Student: The target is a (2Fe-2S) ferredoxin domain-containing protein from Rhodospirillales: MPEDPPPFFDHHVFVCTNKGGCADEGSKKLAKHMKSQAKAMGLKRVRVNTTGCMGRCKFGPVFAVYPEGVWYSPQDRDDVEEILATHLRDGGRVERLMLPGRKR

The starting minibinder is: GPIPYKKFRVVVQPNPESGKPLVILEIKDPDGNVKTFVKNLKKRISPEEARRRARALLKKHGGRISAKDIRKFLKSL

Backbone model:
Amino acid sequence: MPEDPPPFFDHHVFVCTNKGGCADEGSKKLAKHMKSQAKAMGLKRVRVNTTGCMGRCKFGPVFAVYPEGVWYSPQDRDDVEEILATHLRDGGRVERLMLPGRKR
Amino acid sequence: GPIPYKKFRVVVQPNPESGKPLVILEIKDPDGNVKTFVKNLKKRISPEEARRRARALLKKHGGRISAKDIRKFLKSL
């Protein structure tokens, strides 16, 4: 069996848009903002996809960053920009936005 | 309709929120666009077995698969 091709992206952000939870928190607008700002910042290997439920909708907006496995709950455009700059560009983390389960 | 694909990846990643893996199917069409499907693995299927089944599905479909078939498969995980 051939191996998988090389990764298509350095960072793949999955945004939950599940109705009645994440989507009610404006997640689609925040995802669109992240896409726009990643492009403006020249982050070429960052992909943002909306997706269905990933099991954590009760936390409001849910942005899961892979391959790192870091889950965030940004509340506004400034939070999204901080994730982009601190994590996706600079390799750090925005701990105040991380969902509670990351410690396990 | 069916999604044509030239390349695919199956990635199984820890979900730090639940401790159960996420199964991520990345399907690259002939134009270079990547479509992504994600499932939080809820059954007691090992990450290696989930990856094997996902790869077998995409190989079986030989370069064309519907989103419906992908979602049906993901529900089986």

Tutor: Every structure and binding outcome here comes from computation rather than experiment.

Student: Does E17→D, in a binder loop, improve binding to the target?

Tutor: The start has no reliable pose, so E17's contacts are unknown. No, the swap is predicted to be roughly neutral, and the start remains our baseline. D17 forms a salt bridge with target R56, apparently too little by itself.

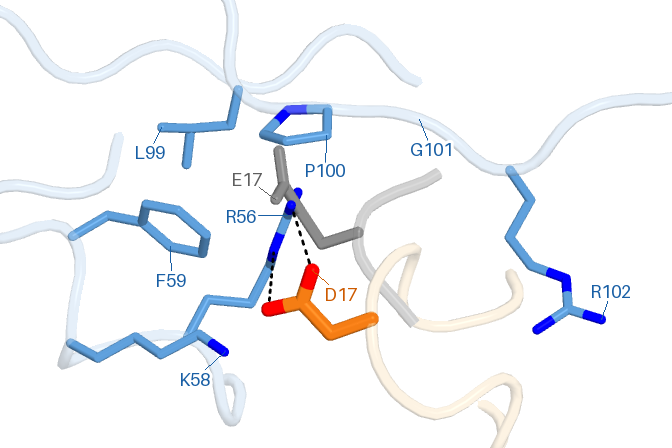
E17→D near target R56, with the old side chain gray, the new one orange and target residues blue. Here and below, any dashes link polar atoms that lie close in one sampled model; the text counts only contacts that most of the models share.

Student: Say whether combining E17→D with Q13→E and P14→E, both in the binder's first strand, hurts or helps.

Tutor: Again, the old contacts are unknown. The trio helps in the prediction and becomes the baseline. E13 rests against target Y66, D17 pairs with target R56, and E14 finds no lasting partner. Since D17 alone changes little, at least one strand swap probably contributes, but we can't tell which.

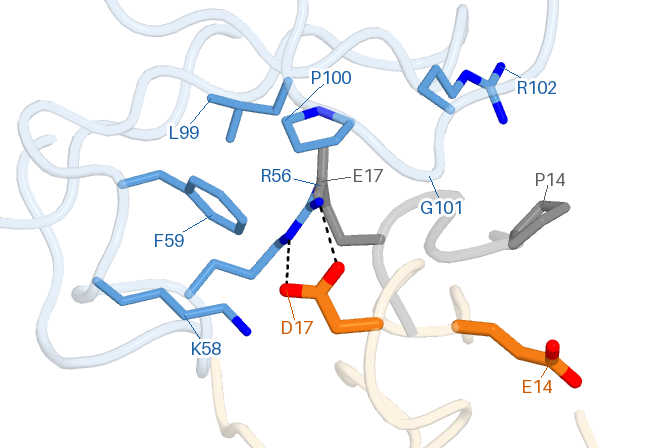
E17→D and P14→E near target R56 and R102.

Student: How would binding shift if the binder took on R9→V?

Tutor: R9, in the first strand, lies along target P5, P7 and F8 and hydrogen-bonds to P5's backbone. Predicted binding weakens, leaving no dependable pose. Valine probably lacks the reach, and its side chain cannot donate that bond.

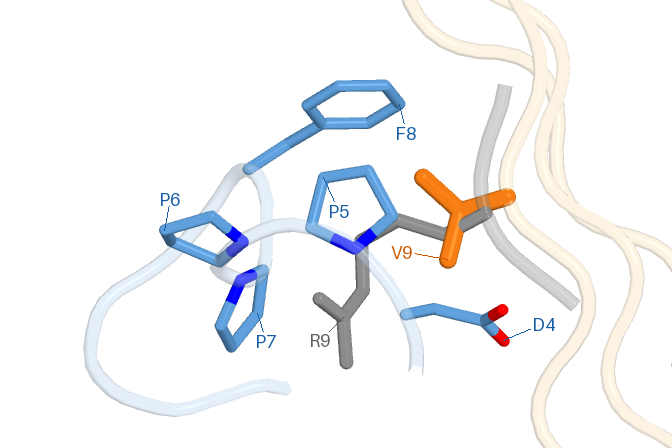
R9→V beside target P5, P7 and F8.

Student: Does the K28→L variant outperform the baseline?

Tutor: K28, in the second strand, touches target F8. No, they are predicted to perform alike, so K28 stays. Leucine also touches that ring, suggesting either hydrocarbon chain serves. Binder I24 and E26 gain packing against target Y66 and H12 respectively, while binder P16 loses target W71.

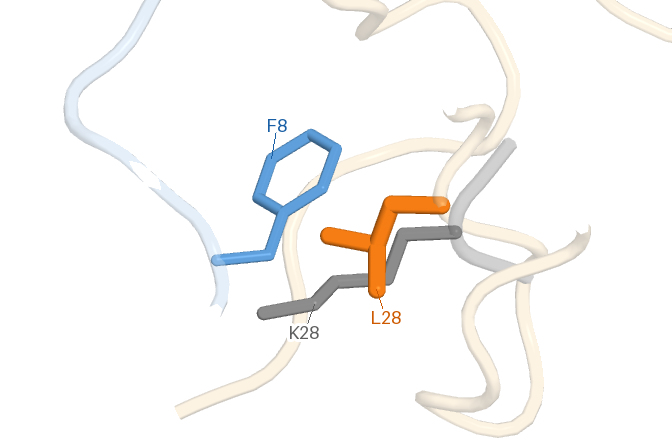
K28→L beside target F8.

Student: Following R9→E, E13→V and K28→H, how does the binder compare with the baseline?

Tutor: R9 meets target P5, P7 and F8, E13 meets target Y66, and K28 meets target F8. The design is expected to bind worse, and its placement is uncertain. Losing R9 may matter, as it does with valine, but the swaps aren't separable.

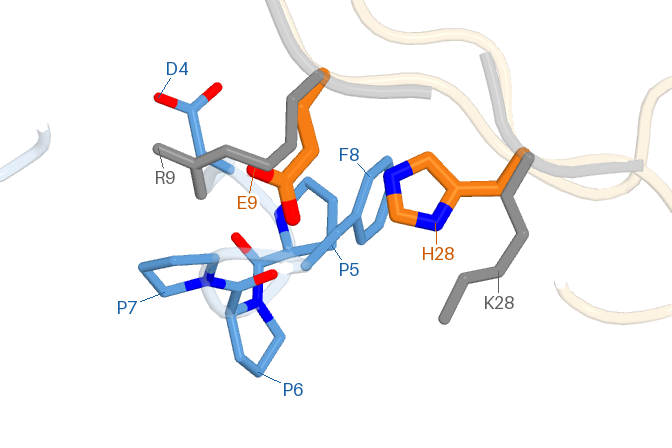
R9→E and K28→H, overlaid on the baseline pose, near target P5, P7 and F8.

Student: Does V34→E improve binding?

Tutor: V34, in the third strand, nestles against target F8 and F9 and makes a backbone hydrogen bond to target R47. No, modelled binding is far worse, with no convincing pose. That aromatic patch probably accommodates a charge poorly.

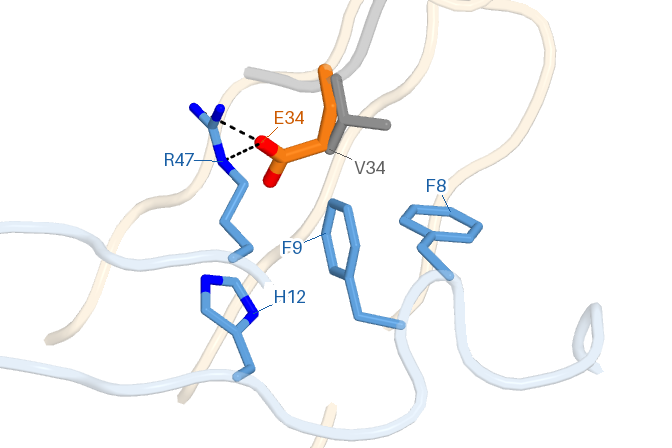
V34→E near target F8, F9 and R47.

Student: Say whether the binder swaps F8→I, I27→F and V38→S together hurt or help.

Tutor: They span the three strands. Binder F8 grazes target P5 and F8, I27 has no consistent target contact, and V38 sits against target F14. They hurt predicted binding badly, and no clear pose remains. Serine may sacrifice nonpolar packing, though the other two could disturb the binder's fold.

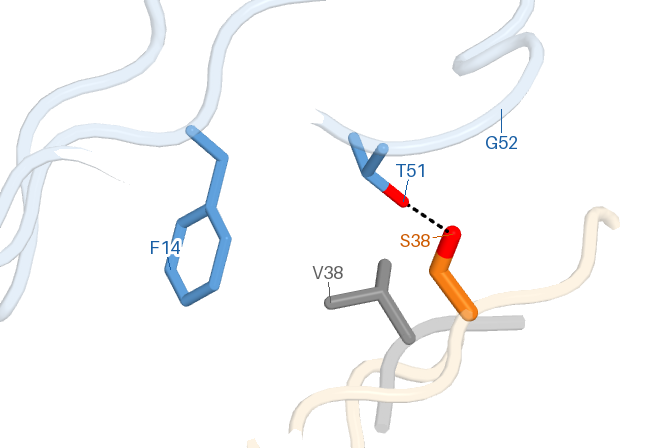
V38→S near target F14 and T51.

Student: How would binding shift with R51→Y?

Tutor: R51, in the binder's first helix, forms a salt bridge with target D4. Binding is expected to weaken sharply, without a settled pose. Neutral tyrosine cannot pair charges with this acidic stretch, which may be the reason.

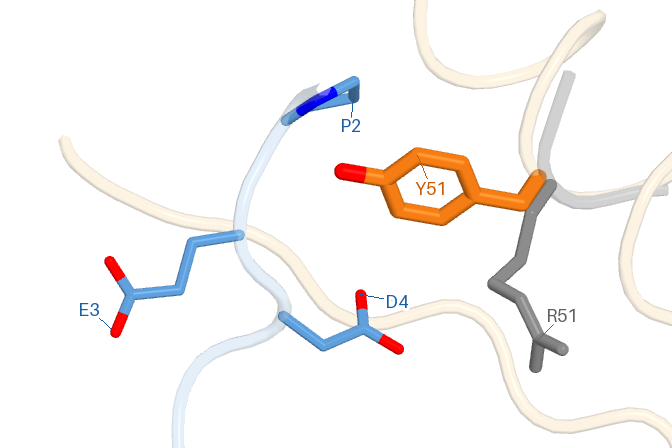
R51→Y near target P2, E3 and D4.

Student: Does the E13→D variant outperform the baseline?

Tutor: E13 leans on target Y66 from the first strand. Yes, the variant is predicted to bind better and becomes the baseline. D13 keeps that contact, hydrogen-bonds to the tyrosine and forms salt bridges with target R102 and R104. Binder V11 and I24 also settle against target Y66. The charge is unchanged, so the shorter side chain probably positions it better.

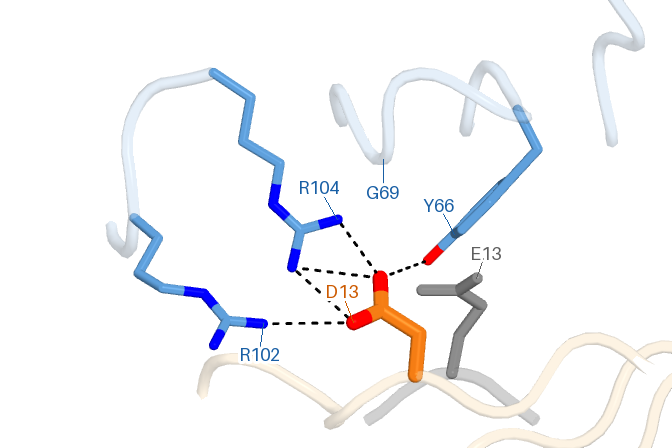
E13→D among target Y66, R102 and R104.

Student: Following E26→K, how does the binder compare?

Tutor: E26, in the second strand, touches target F8 and hydrogen-bonds to target H12. Computed binding is much worse, with no trustworthy pose. Lysine reverses the charge and cannot accept a hydrogen bond, which plausibly spoils the histidine pairing.

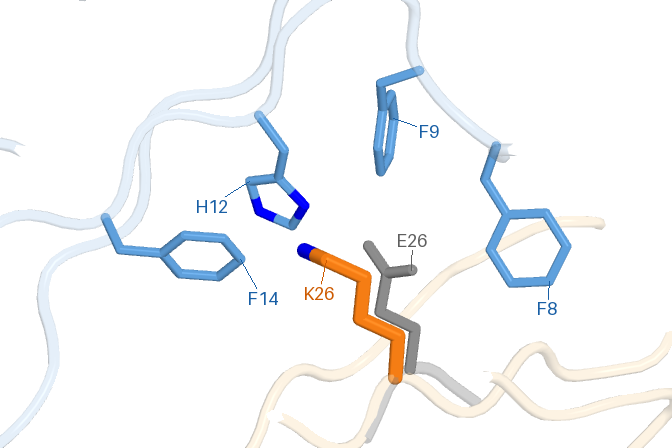
E26→K, overlaid on the baseline pose, near target F8 and H12.

Student: Does N40→D improve binding?

Tutor: N40, in the third strand, lies against target M54. No, the prediction is roughly neutral, so N40 stays. D40 keeps the contact, probably because its shape is similar, although binder N15 loses a hydrogen bond to the backbone of target G55.

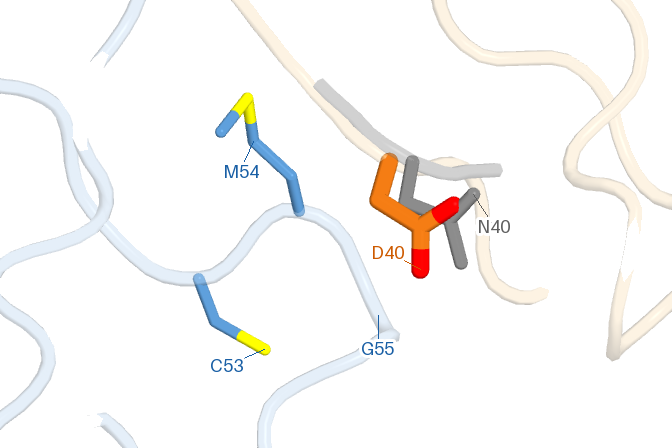
N40→D near target M54 and G55.

Student: Say whether E14→L hurts or helps.

Tutor: E14, in the first strand, only brushes target R102. The swap helps predicted binding and joins the baseline. L14 makes a backbone hydrogen bond to that arginine. Leucine's side chain cannot supply such a bond, so it may act by seating the strand more favorably.

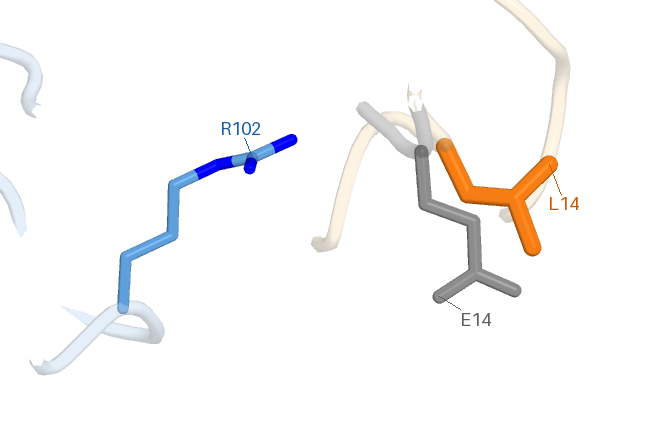
E14→L beside target R102.

Student: How would binding shift if the binder then took on L14→F?

Tutor: L14 has that backbone bond to target R102. Modelled binding weakens greatly. Phenylalanine only skims the arginine and the bond is gone, although binder N15 gains one to the backbone of target M54. Being nonpolar seems insufficient here, and the bulky ring may displace the strand.

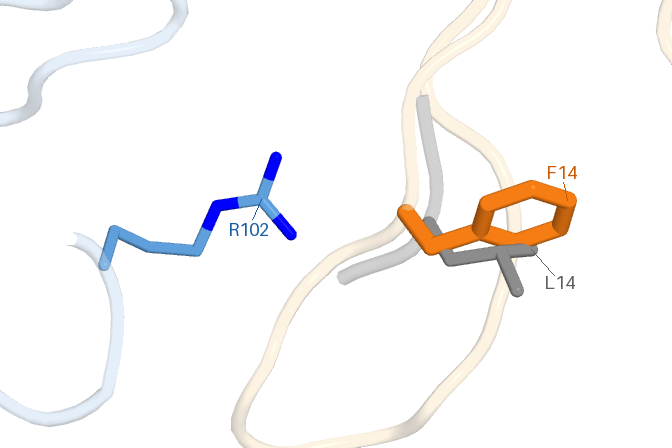
L14→F beside target R102.

Student: Does the V38→N variant outperform the baseline?

Tutor: V38, in the third strand, now contacts target F14 and M54. No, the variant falls far short in the prediction and has no reliable pose. A polar amide probably suits this greasy surface poorly. That fits the earlier suspicion about serine, and here the position is isolated.

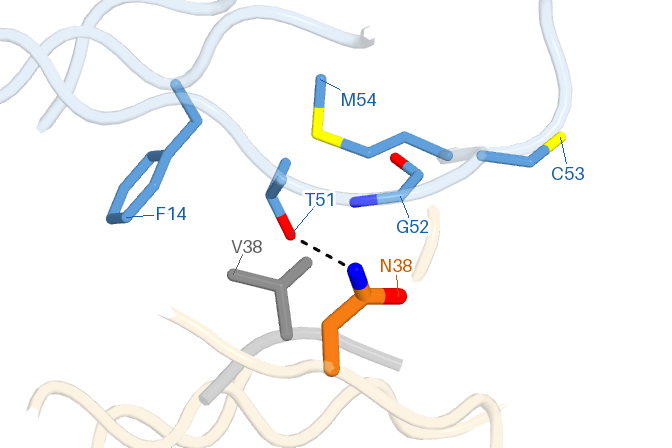
V38→N near target F14, T51 and M54.

Student: Following D13→G, how does the binder compare?

Tutor: D13 engages target Y66, R102 and R104. The design is predicted to bind far worse and cannot be placed with confidence. Glycine removes the side chain that makes those contacts and may also loosen the strand.

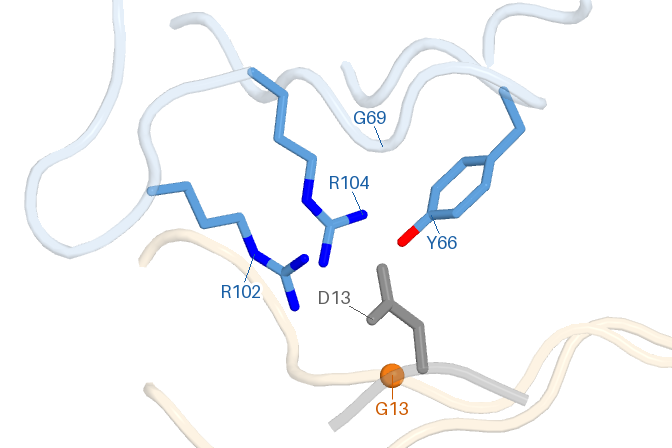
D13→G, overlaid on the baseline pose, among target Y66, R102 and R104.

Student: Does K7→E improve binding?

Tutor: K7, in the first strand, rests on target P5 and F8. Yes, predicted binding improves, making this the baseline. E7 touches the same residues, while binder E26 gains packing against target H12. These contacts don't clearly explain the gain.

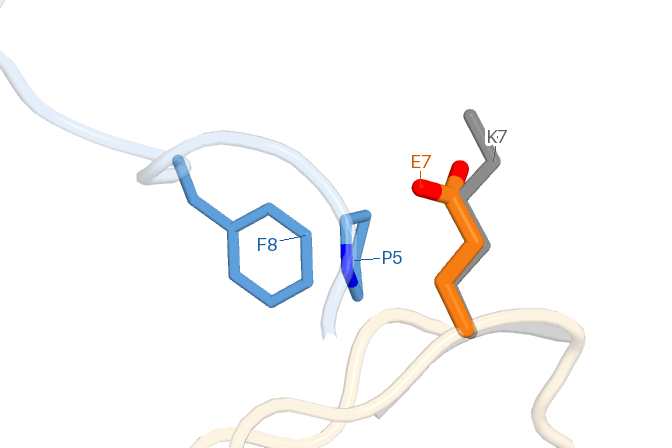
K7→E beside target P5 and F8.

Student: Say whether V34→W hurts or helps.

Tutor: V34 still sits against target F8 and F9, with its backbone bonded to target R47. The swap severely hurts computed binding, leaving the pose unresolved. Tryptophan is probably too large. Taken with the glutamate result, this suggests a site for something small and nonpolar.

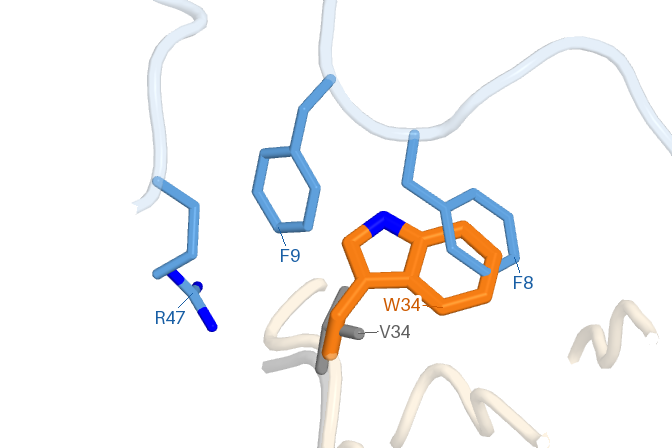
V34→W, overlaid on the baseline pose, near target F8, F9 and R47.

Student: Which design is best overall?

Tutor: The one carrying K7→E, Q13→D, P14→L and E17→D. It has a confidently modelled interface and is predicted to bind far better than the start: GPIPYKEFRVVVDLNPDSGKPLVILEIKDPDGNVKTFVKNLKKRISPEEARRRARALLKKHGGRISAKDIRKFLKSL

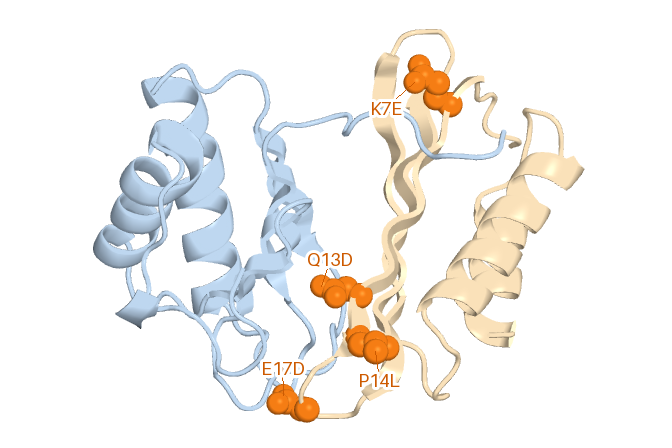
The final complex, with the target pale blue, the binder pale orange and side chains that differ from the start as orange spheres.

Student: What does this target want from a binder?

Tutor: The predictions favor strands that combine compact nonpolar side chains with well-placed charges. Valine suits binder position 34, against target F8 and F9, and position 38, against target F14. A short acid at 13 meets target Y66, R102 and R104, while glutamate at 26 pairs with target H12. Leucine at 14 appears to support a backbone bond to target R102.

They also favor arginines toward the target's acidic, proline-rich N-terminus, at binder positions 9 and 51, although in the final model binder R55 makes the salt bridge to target D4. Glutamate is preferred to lysine at 7 for unclear reasons. Binder D17 pairs with target R56 but offers little alone, and positions 28 and 40 tolerate leucine and aspartate respectively.

The predictions argue against large rings at 14 or 34, an acid at 34, a polar side chain at 38, lysine at 26, glycine at 13, and giving up the arginine at 9 or 51.